# Designing a minibinder against an EVE domain protein

The target is an EVE domain-containing protein from Chlorobiales.

Target sequence: MNFFLLKTEPDDYNIDALARDGETLWDGVENALALKHLRAVKKGDKCFIYHTGKEKRIVGLAEAVADASNEKDATCQLKFLEKFATPLSLAEMKNIDVFQAFELLRLPRLSVMPVPAAIVQEILKRVR

Starting binder sequence: NNFTMEELVEIAYEKIKIVVKEKKEAGESAEEIKDWEALAKDNVEYFKEEGDKEGLIKYIRDLN

Modelled complex:
């Protein structure tokens, strides 16, 4: 079981919409590296939801209910798991040593990325 | 290291050109190189818009 981070513009689709819908198809990913990461998602993998724009914070958790599609325009069906009581901001992460190597900080325009286990543990400690 | 943001952006774009050339020589497809280059430029503009020199310096260092 692996963790990923998925970005969304909160004015277009946010964690509250995901909670209301219960499930959604994660689509519209265009960048080749982001698509490569999305194709790696397997059933049961967890996905952090990150709000872009002015929010810039990790706000919740979803789970892949099937393997991501293996097509050029990869998609993944996700179910809502949790809205975090204490979202974790990009600004906070910039001040914590373990996050310095995190792709979220290194490649700020990348919309889908894997989250290494040490970083997962640090995120969950801070958001719960 | 007392570069202006404008100087750092110029250095980043020059390094992007070098990496694009290396990717072509390594046989990566034109479509993949174009997508890589677009994301790389978007990342440079993000750091510029945020005024984040330290982030841009680290980005340039690690760019490949």
């Amino acid at each position: 079981m692996n963790f990923f981070l998925l970005k969304t513009e909160p004015d277009d689709y946010n964690i509250d919409a995901l909670a209301r819908d219960g499930e959604t198809l994660w689509d519209g990913v265009e960048n080749a590296l982001a698509l490569k990461h999305l194709r790696a998602v397997k059933k049961g993998d967890k996905c952090f939801i990150y709000h872009t724009g002015k929010e810039k914070r990790i706000v919740g958790l979803a789970e892949a209910v099937a393997d991501a599609s293996n097509e050029k325009d990869a998609t993944c069906q996700l179910k809502f798991l949790e809205k975090f009581a204490t979202p974790l901001s990009l600004a906070e992460m910039k001040n914590i040593d373990v996050f310095q190597a995190f792709e979220l900080l290194r490649l700020p325009r990348l919309s889908v990325m894997p989250v290494p286990a040490a970083i997962v543990q640090e995120i969950l400690k801070r958001v719960r | 290291n007392n570069f202006t943001m404008e100087e750092l952006v110029e250095i980043a774009y020059e390094k992007i050109k070098i990496v694009v050339k290396e990717k072509k020589e390594a046989g990566e497809s034109a479509e993949e190189i174009k997508d890589w280059e677009a994301l790389a430029k978007d990342n440079v503009e993000y750091f510029k818009e945020e005024g984040d020199k330290e982030g841009l310096i680290k980005y340039i260092r690690d760019l490949n």

Every structure and binding outcome here comes from computation rather than experiment.

## Helix 3 and the neighboring face of helix 2

Within the binder, the Y59F swap is predicted to increase affinity for the target. Position 59, on helix 3, rests against the target's L107 with either ring. Only the hydroxyl is lost, so perhaps that group is poorly accommodated beside the leucine, though the unchanged contact cannot settle this. F59 is carried forward.

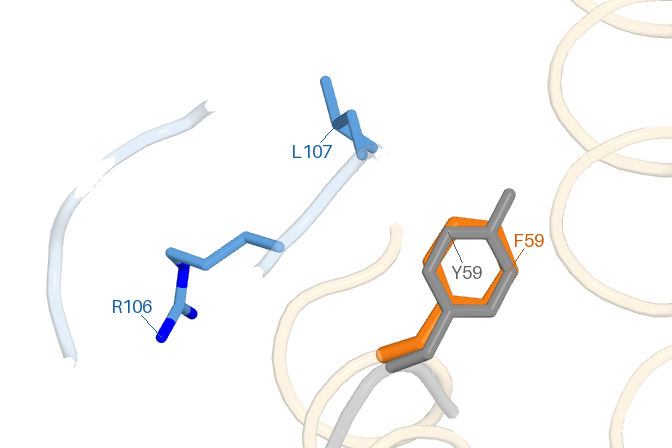
Y59F beside target R106 and L107, with the old side chain in gray, the new one in orange and target residues in blue. Only one of the repeated predictions is pictured each time, with dashes for its possible hydrogen bonds; the description keeps to bonds found in a majority of the models.

The computed verdict on K41L is that binding holds about steady. Neither lysine nor leucine at this helix 2 position makes lasting contact with the target, which probably explains why trading a charge for a hydrocarbon matters so little. K41 stays.

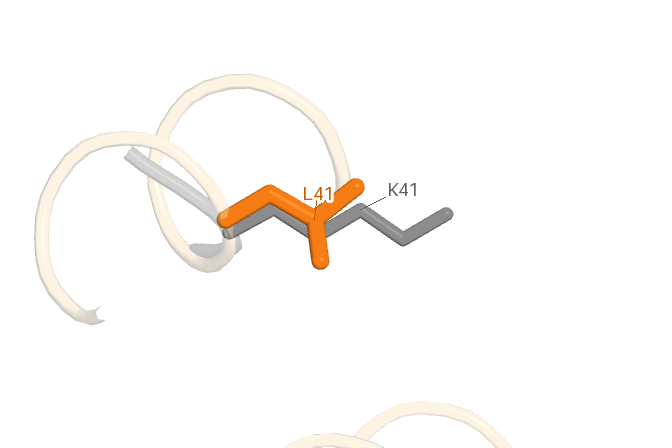
K41L, with no target residue near enough to be drawn.

Grafting F3Y/Y46F/K58R onto the best design so far improves its predicted grip. Loop residue 3 has no stable target contact in either form. On helix 2, Y46 lies against target P108 and R109, and F46 keeps both while adding target K56 and L90. On helix 3, K58 hydrogen bonds to target Q100, whereas R58 leans on target R106 despite their like charges. The fuller packing of F46 is a tempting explanation, but no swap is tested alone, and all three go forward.

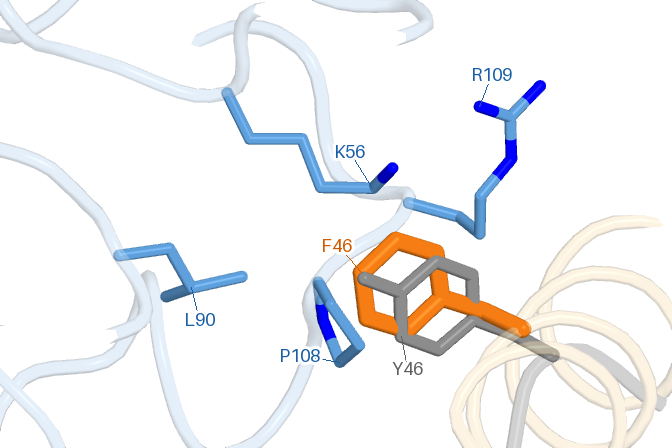
Y46F among target K56, L90, P108 and R109.

## The end of helix 2 and the adjoining loop

The D52E swap decreases the binder's predicted affinity. In the loop after helix 2, D52 forms a salt bridge with target K94. Glutamate keeps the bridge and also packs against the lysine, so the contacts do not explain the loss. Possibly the longer side chain costs more to hold in place. D52 is retained.

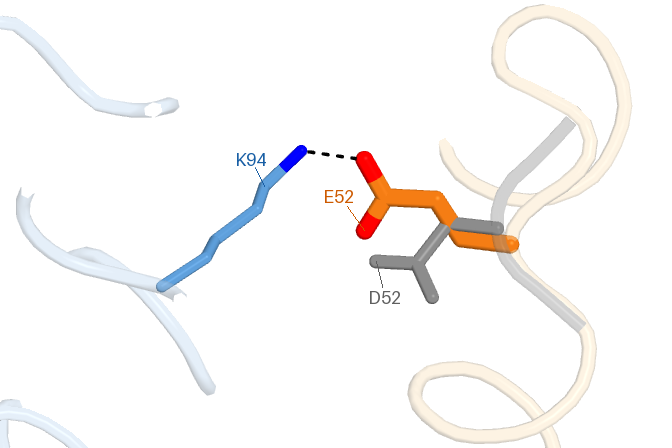
D52E next to target K94.

For F46W/F47V, the verdict is much worse predicted binding. These helix 2 neighbors both cover target P108, with F46 also reaching target K56, L90 and R109, and after the swaps the binder cannot be placed reliably. Tryptophan may be too bulky, valine too short to reach the proline, or both. The phenylalanines stay.

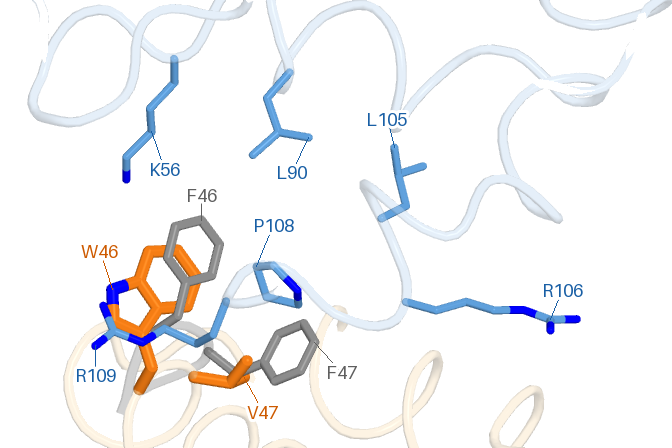
F46W/F47V with target K56, L90, P108 and R109 among the surrounding residues.

Adding D42M/R58H to the best design so far loosens its modelled grip. On helix 2, methionine lies against target R109 as D42 does, but offers no negative charge to complement the arginine. H58 replaces the packing of R58 against target R106 with a hydrogen bond. Either the lost charge or the lost packing could be responsible, and neither swap is kept.

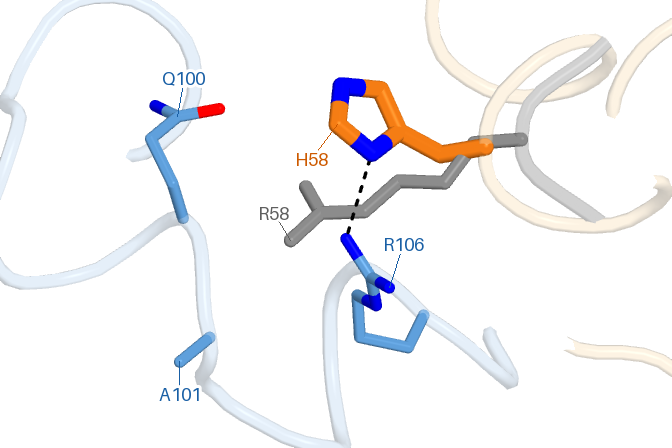
R58H near target Q100, A101 and R106.

Together, E31N/D42W/F47L sharply decrease predicted affinity. Beforehand, the binder's E31 pairs with target K72, its D42 lies against target R109, and its F47 meets target P108. The variant has no trustworthy bound arrangement. A lost salt bridge, added bulk and a missing ring are all plausible causes along helix 2, and the set is dropped.

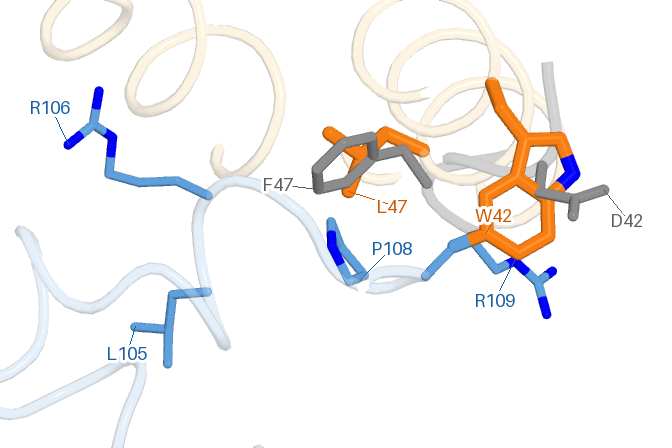
D42W/F47L near target L105, R106, P108 and R109.

With F46L alone, binding is computed to be far worse. F46 nestles among target K56, L90, P108 and R109, while the leucine variant finds no convincing position on the target. Hydrophobicity alone seems insufficient here. A flat ring probably fits the proline and the long stems of lysine and arginine better than a short, branched chain does. F46 remains.

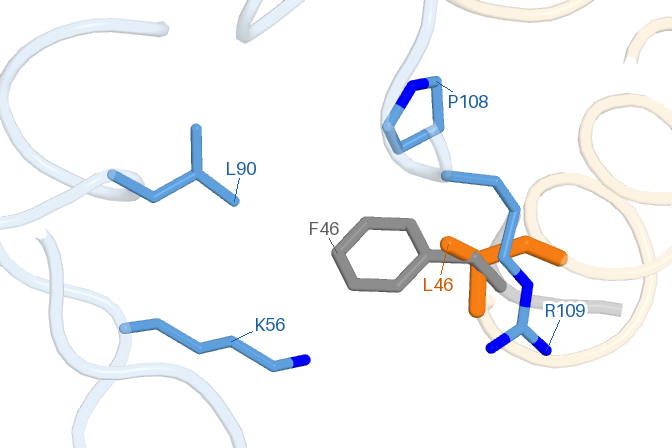
F46L amid target K56, L90, P108 and R109.

## Polar contacts along helix 2

Putting D35R into the best design so far greatly loosens its predicted hold. D35 sits against target N31 and A32, hydrogen bonding to the former and to the backbone of the latter. With arginine, the modelled complex becomes uncertain. A long, positive side chain is likely a poor match this close to the target's backbone, so the swap is not adopted.

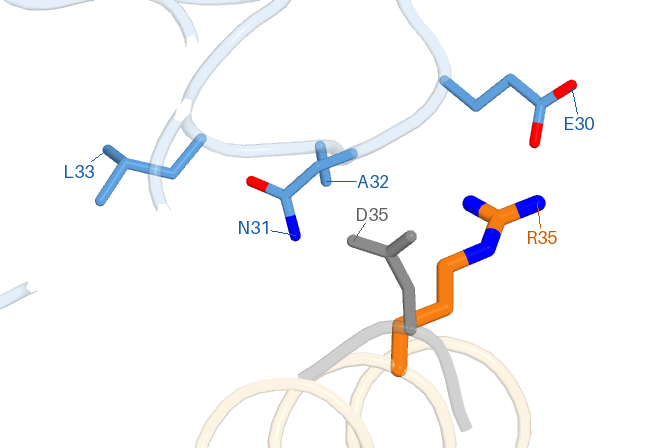
D35R beside target E30, N31, A32 and L33.

The F47D/E50Q pair is expected to decrease affinity severely. It removes the ring that covers target P108 and neutralizes the glutamate that pairs with target K56, and no dependable complex emerges. Placing a carboxylate against a nonpolar proline could be costly, as could losing the salt bridge. Both swaps are discarded.

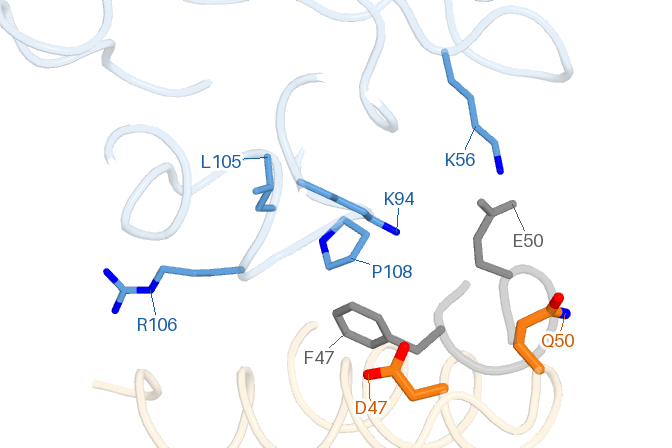
F47D/E50Q with target K56, K94 and P108 among the neighbors.

The predicted verdict on D35S is improved binding. Serine gives up aspartate's packing against target N31 and A32, but preserves the hydrogen bonds to N31 and the A32 backbone, and its own backbone now bonds to target N31 too. A small polar residue may let helix 2 settle more comfortably here, which would also fit the arginine result. S35 is carried forward.

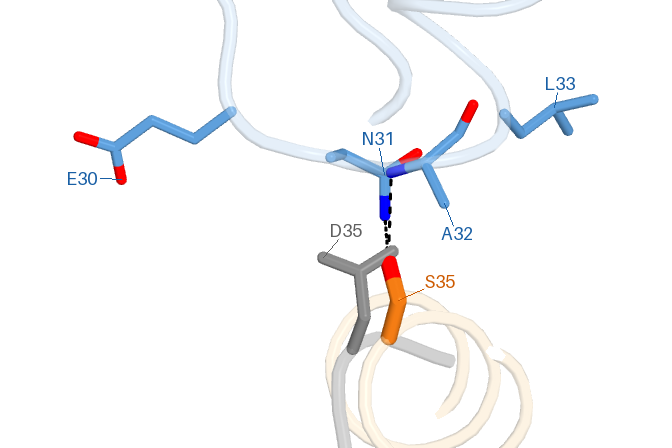
D35S alongside target E30, N31, A32 and L33.

## Helix 2 against the target's L107 to L110 loop

Grafting N43M/F46L onto the best design so far badly weakens its computed grip. N43 touches target L107 and R109 and hydrogen bonds to the R109 backbone, while F46 occupies its site beside target P108. The variant's placement is too uncertain to read contacts from. Methionine lacks the bonding amide, but F46L is already very damaging alone, so this says little about N43M. Neither is kept.

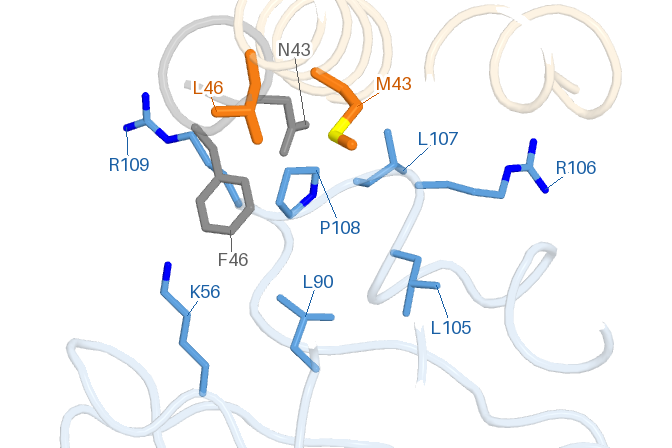
N43M/F46L facing target K56, L90 and L105 through R109.

Within the binder, F47S greatly decreases predicted affinity. The ring's only steady partner is target P108, yet with serine the binder has no well-defined seat. Aromatic faces pack well against proline, and a small hydroxyl side chain presumably cannot replace that surface. This swap isolates the importance of F47, which stays.

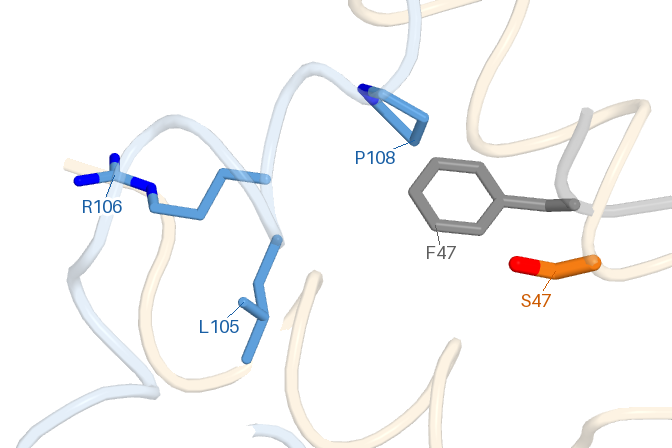
F47S near target L105, R106 and P108.

For N43W, modelled binding comes out far worse. Asparagine tucks against target L107 and R109 and bonds to the latter's backbone, whereas tryptophan yields no credible complex. The large indole probably crowds the loop and cannot reproduce the amide's hydrogen bond geometry. N43 is retained.

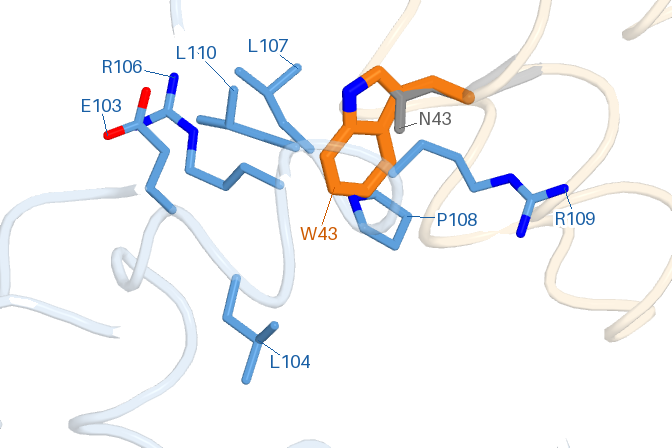
N43W laid onto the earlier design's pose, near target E103, L104 and R106 through L110.

Introducing D42S/N43D greatly loosens the predicted grip of the best design so far. Both original residues contact target R109, and the variant cannot be positioned with confidence. Aspartate is nearly the shape of asparagine but cannot donate a side-chain hydrogen bond, which may break the link to the R109 backbone. D42S could contribute too, and both swaps are dropped.

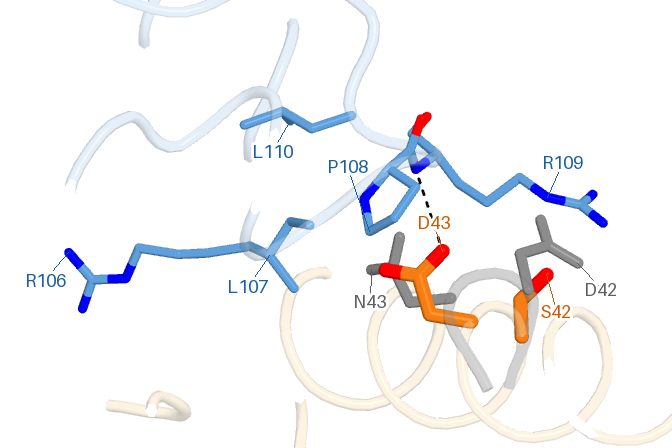
D42S/N43D along target R106, L107, P108, R109 and L110.

## The outer salt bridges and helix 3

The E31M/F46S/D62Y combination is predicted to cut affinity steeply. It removes the salt bridges from binder E31 to target K72 and from binder D62, on helix 3, to target R106, along with the F46 ring beside target P108. No reliable binding mode remains. Given the F46L result, losing the ring might suffice, so the value of the bridges is unresolved. The variant is set aside.

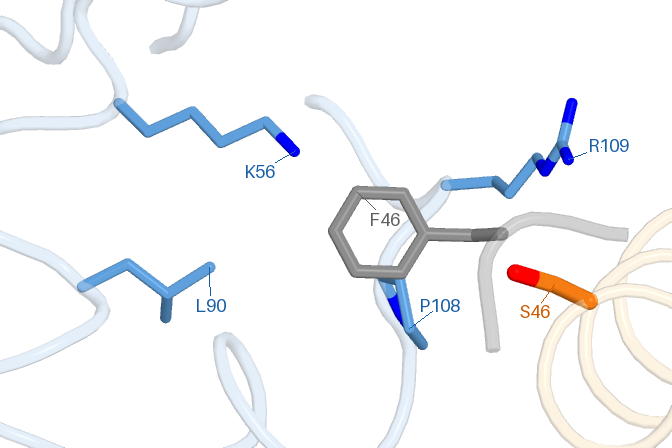
F46S among target K56, L90, P108 and R109.

The computed verdict on E31R/S35A/D52E is much poorer binding. R31 puts a positive charge where glutamate paired with target K72, A35 lacks serine's hydroxyl beside target N31 and A32, and E52 repeats an unfavorable swap opposite target K94. The resulting complex is too doubtful to show new contacts, and the causes cannot be separated. None of the swaps is kept.

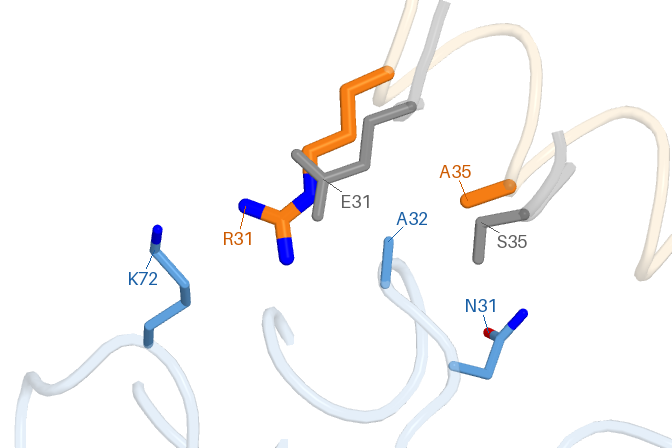
E31R/S35A near target N31, A32 and K72.

Grafting E54K/F59H onto the best design so far improves its predicted grip. Position 54, on helix 3, has no persistent target contact before or after. H59 only grazes target R106 and L107, where F59 packed against L107, but the binder's R58 gains a hydrogen bond to the backbone of target L105. A small adjustment of helix 3 may repay the lost packing, though either swap could be behind it. Both are kept.

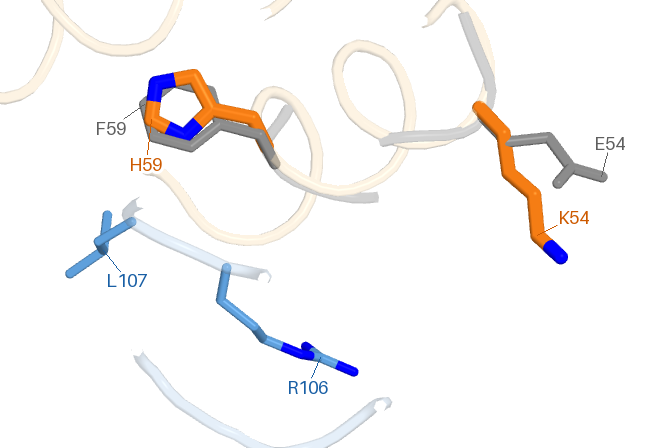
E54K/F59H with target R106 and L107.

## The interface as a whole

This last variant is the best overall, and is predicted to bind far better than the starting design, with a confidently modelled interface. It carries F3Y/D35S/Y46F/E54K/K58R/Y59H.

Final binder sequence: NNYTMEELVEIAYEKIKIVVKEKKEAGESAEEIKSWEALAKDNVEFFKEEGDKKGLIRHIRDLN

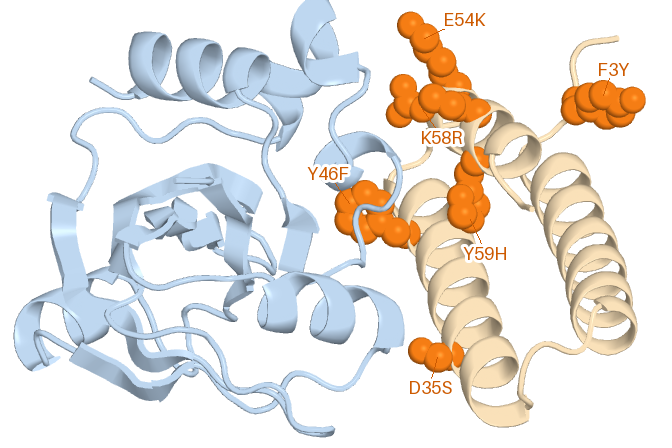
The final complex, with the target in pale blue, the binder in pale orange and side chains that differ from the start as orange spheres.

The predictions favor a binder whose helix 2 fits closely against the target's L107 to L110 loop. They prefer phenylalanine at binder positions 46 and 47 around target P108, and asparagine at 43 to bond with the target's R109 backbone. Binder L39 and D42 also lie against R109, although L39 is never varied and D42 never alone. At binder position 35, a small hydrogen-bonding serine is favored opposite target N31 and A32.

Around this center, the binder's acidic E31, E50, D52 and D62 pair with target K72, K56, K94 and R106, respectively. Only position 52 is tested alone, and there aspartate is preferred to glutamate. Binder positions 58 and 59 appear more adaptable: the best design has arginine reaching target Q100, L105 and R106, and a histidine making only light contact.

The predictions argue against replacing either central phenylalanine with a smaller, nonaromatic side chain, or putting bulky residues at binder positions 35 and 43, where compact polar groups meet the target's backbone.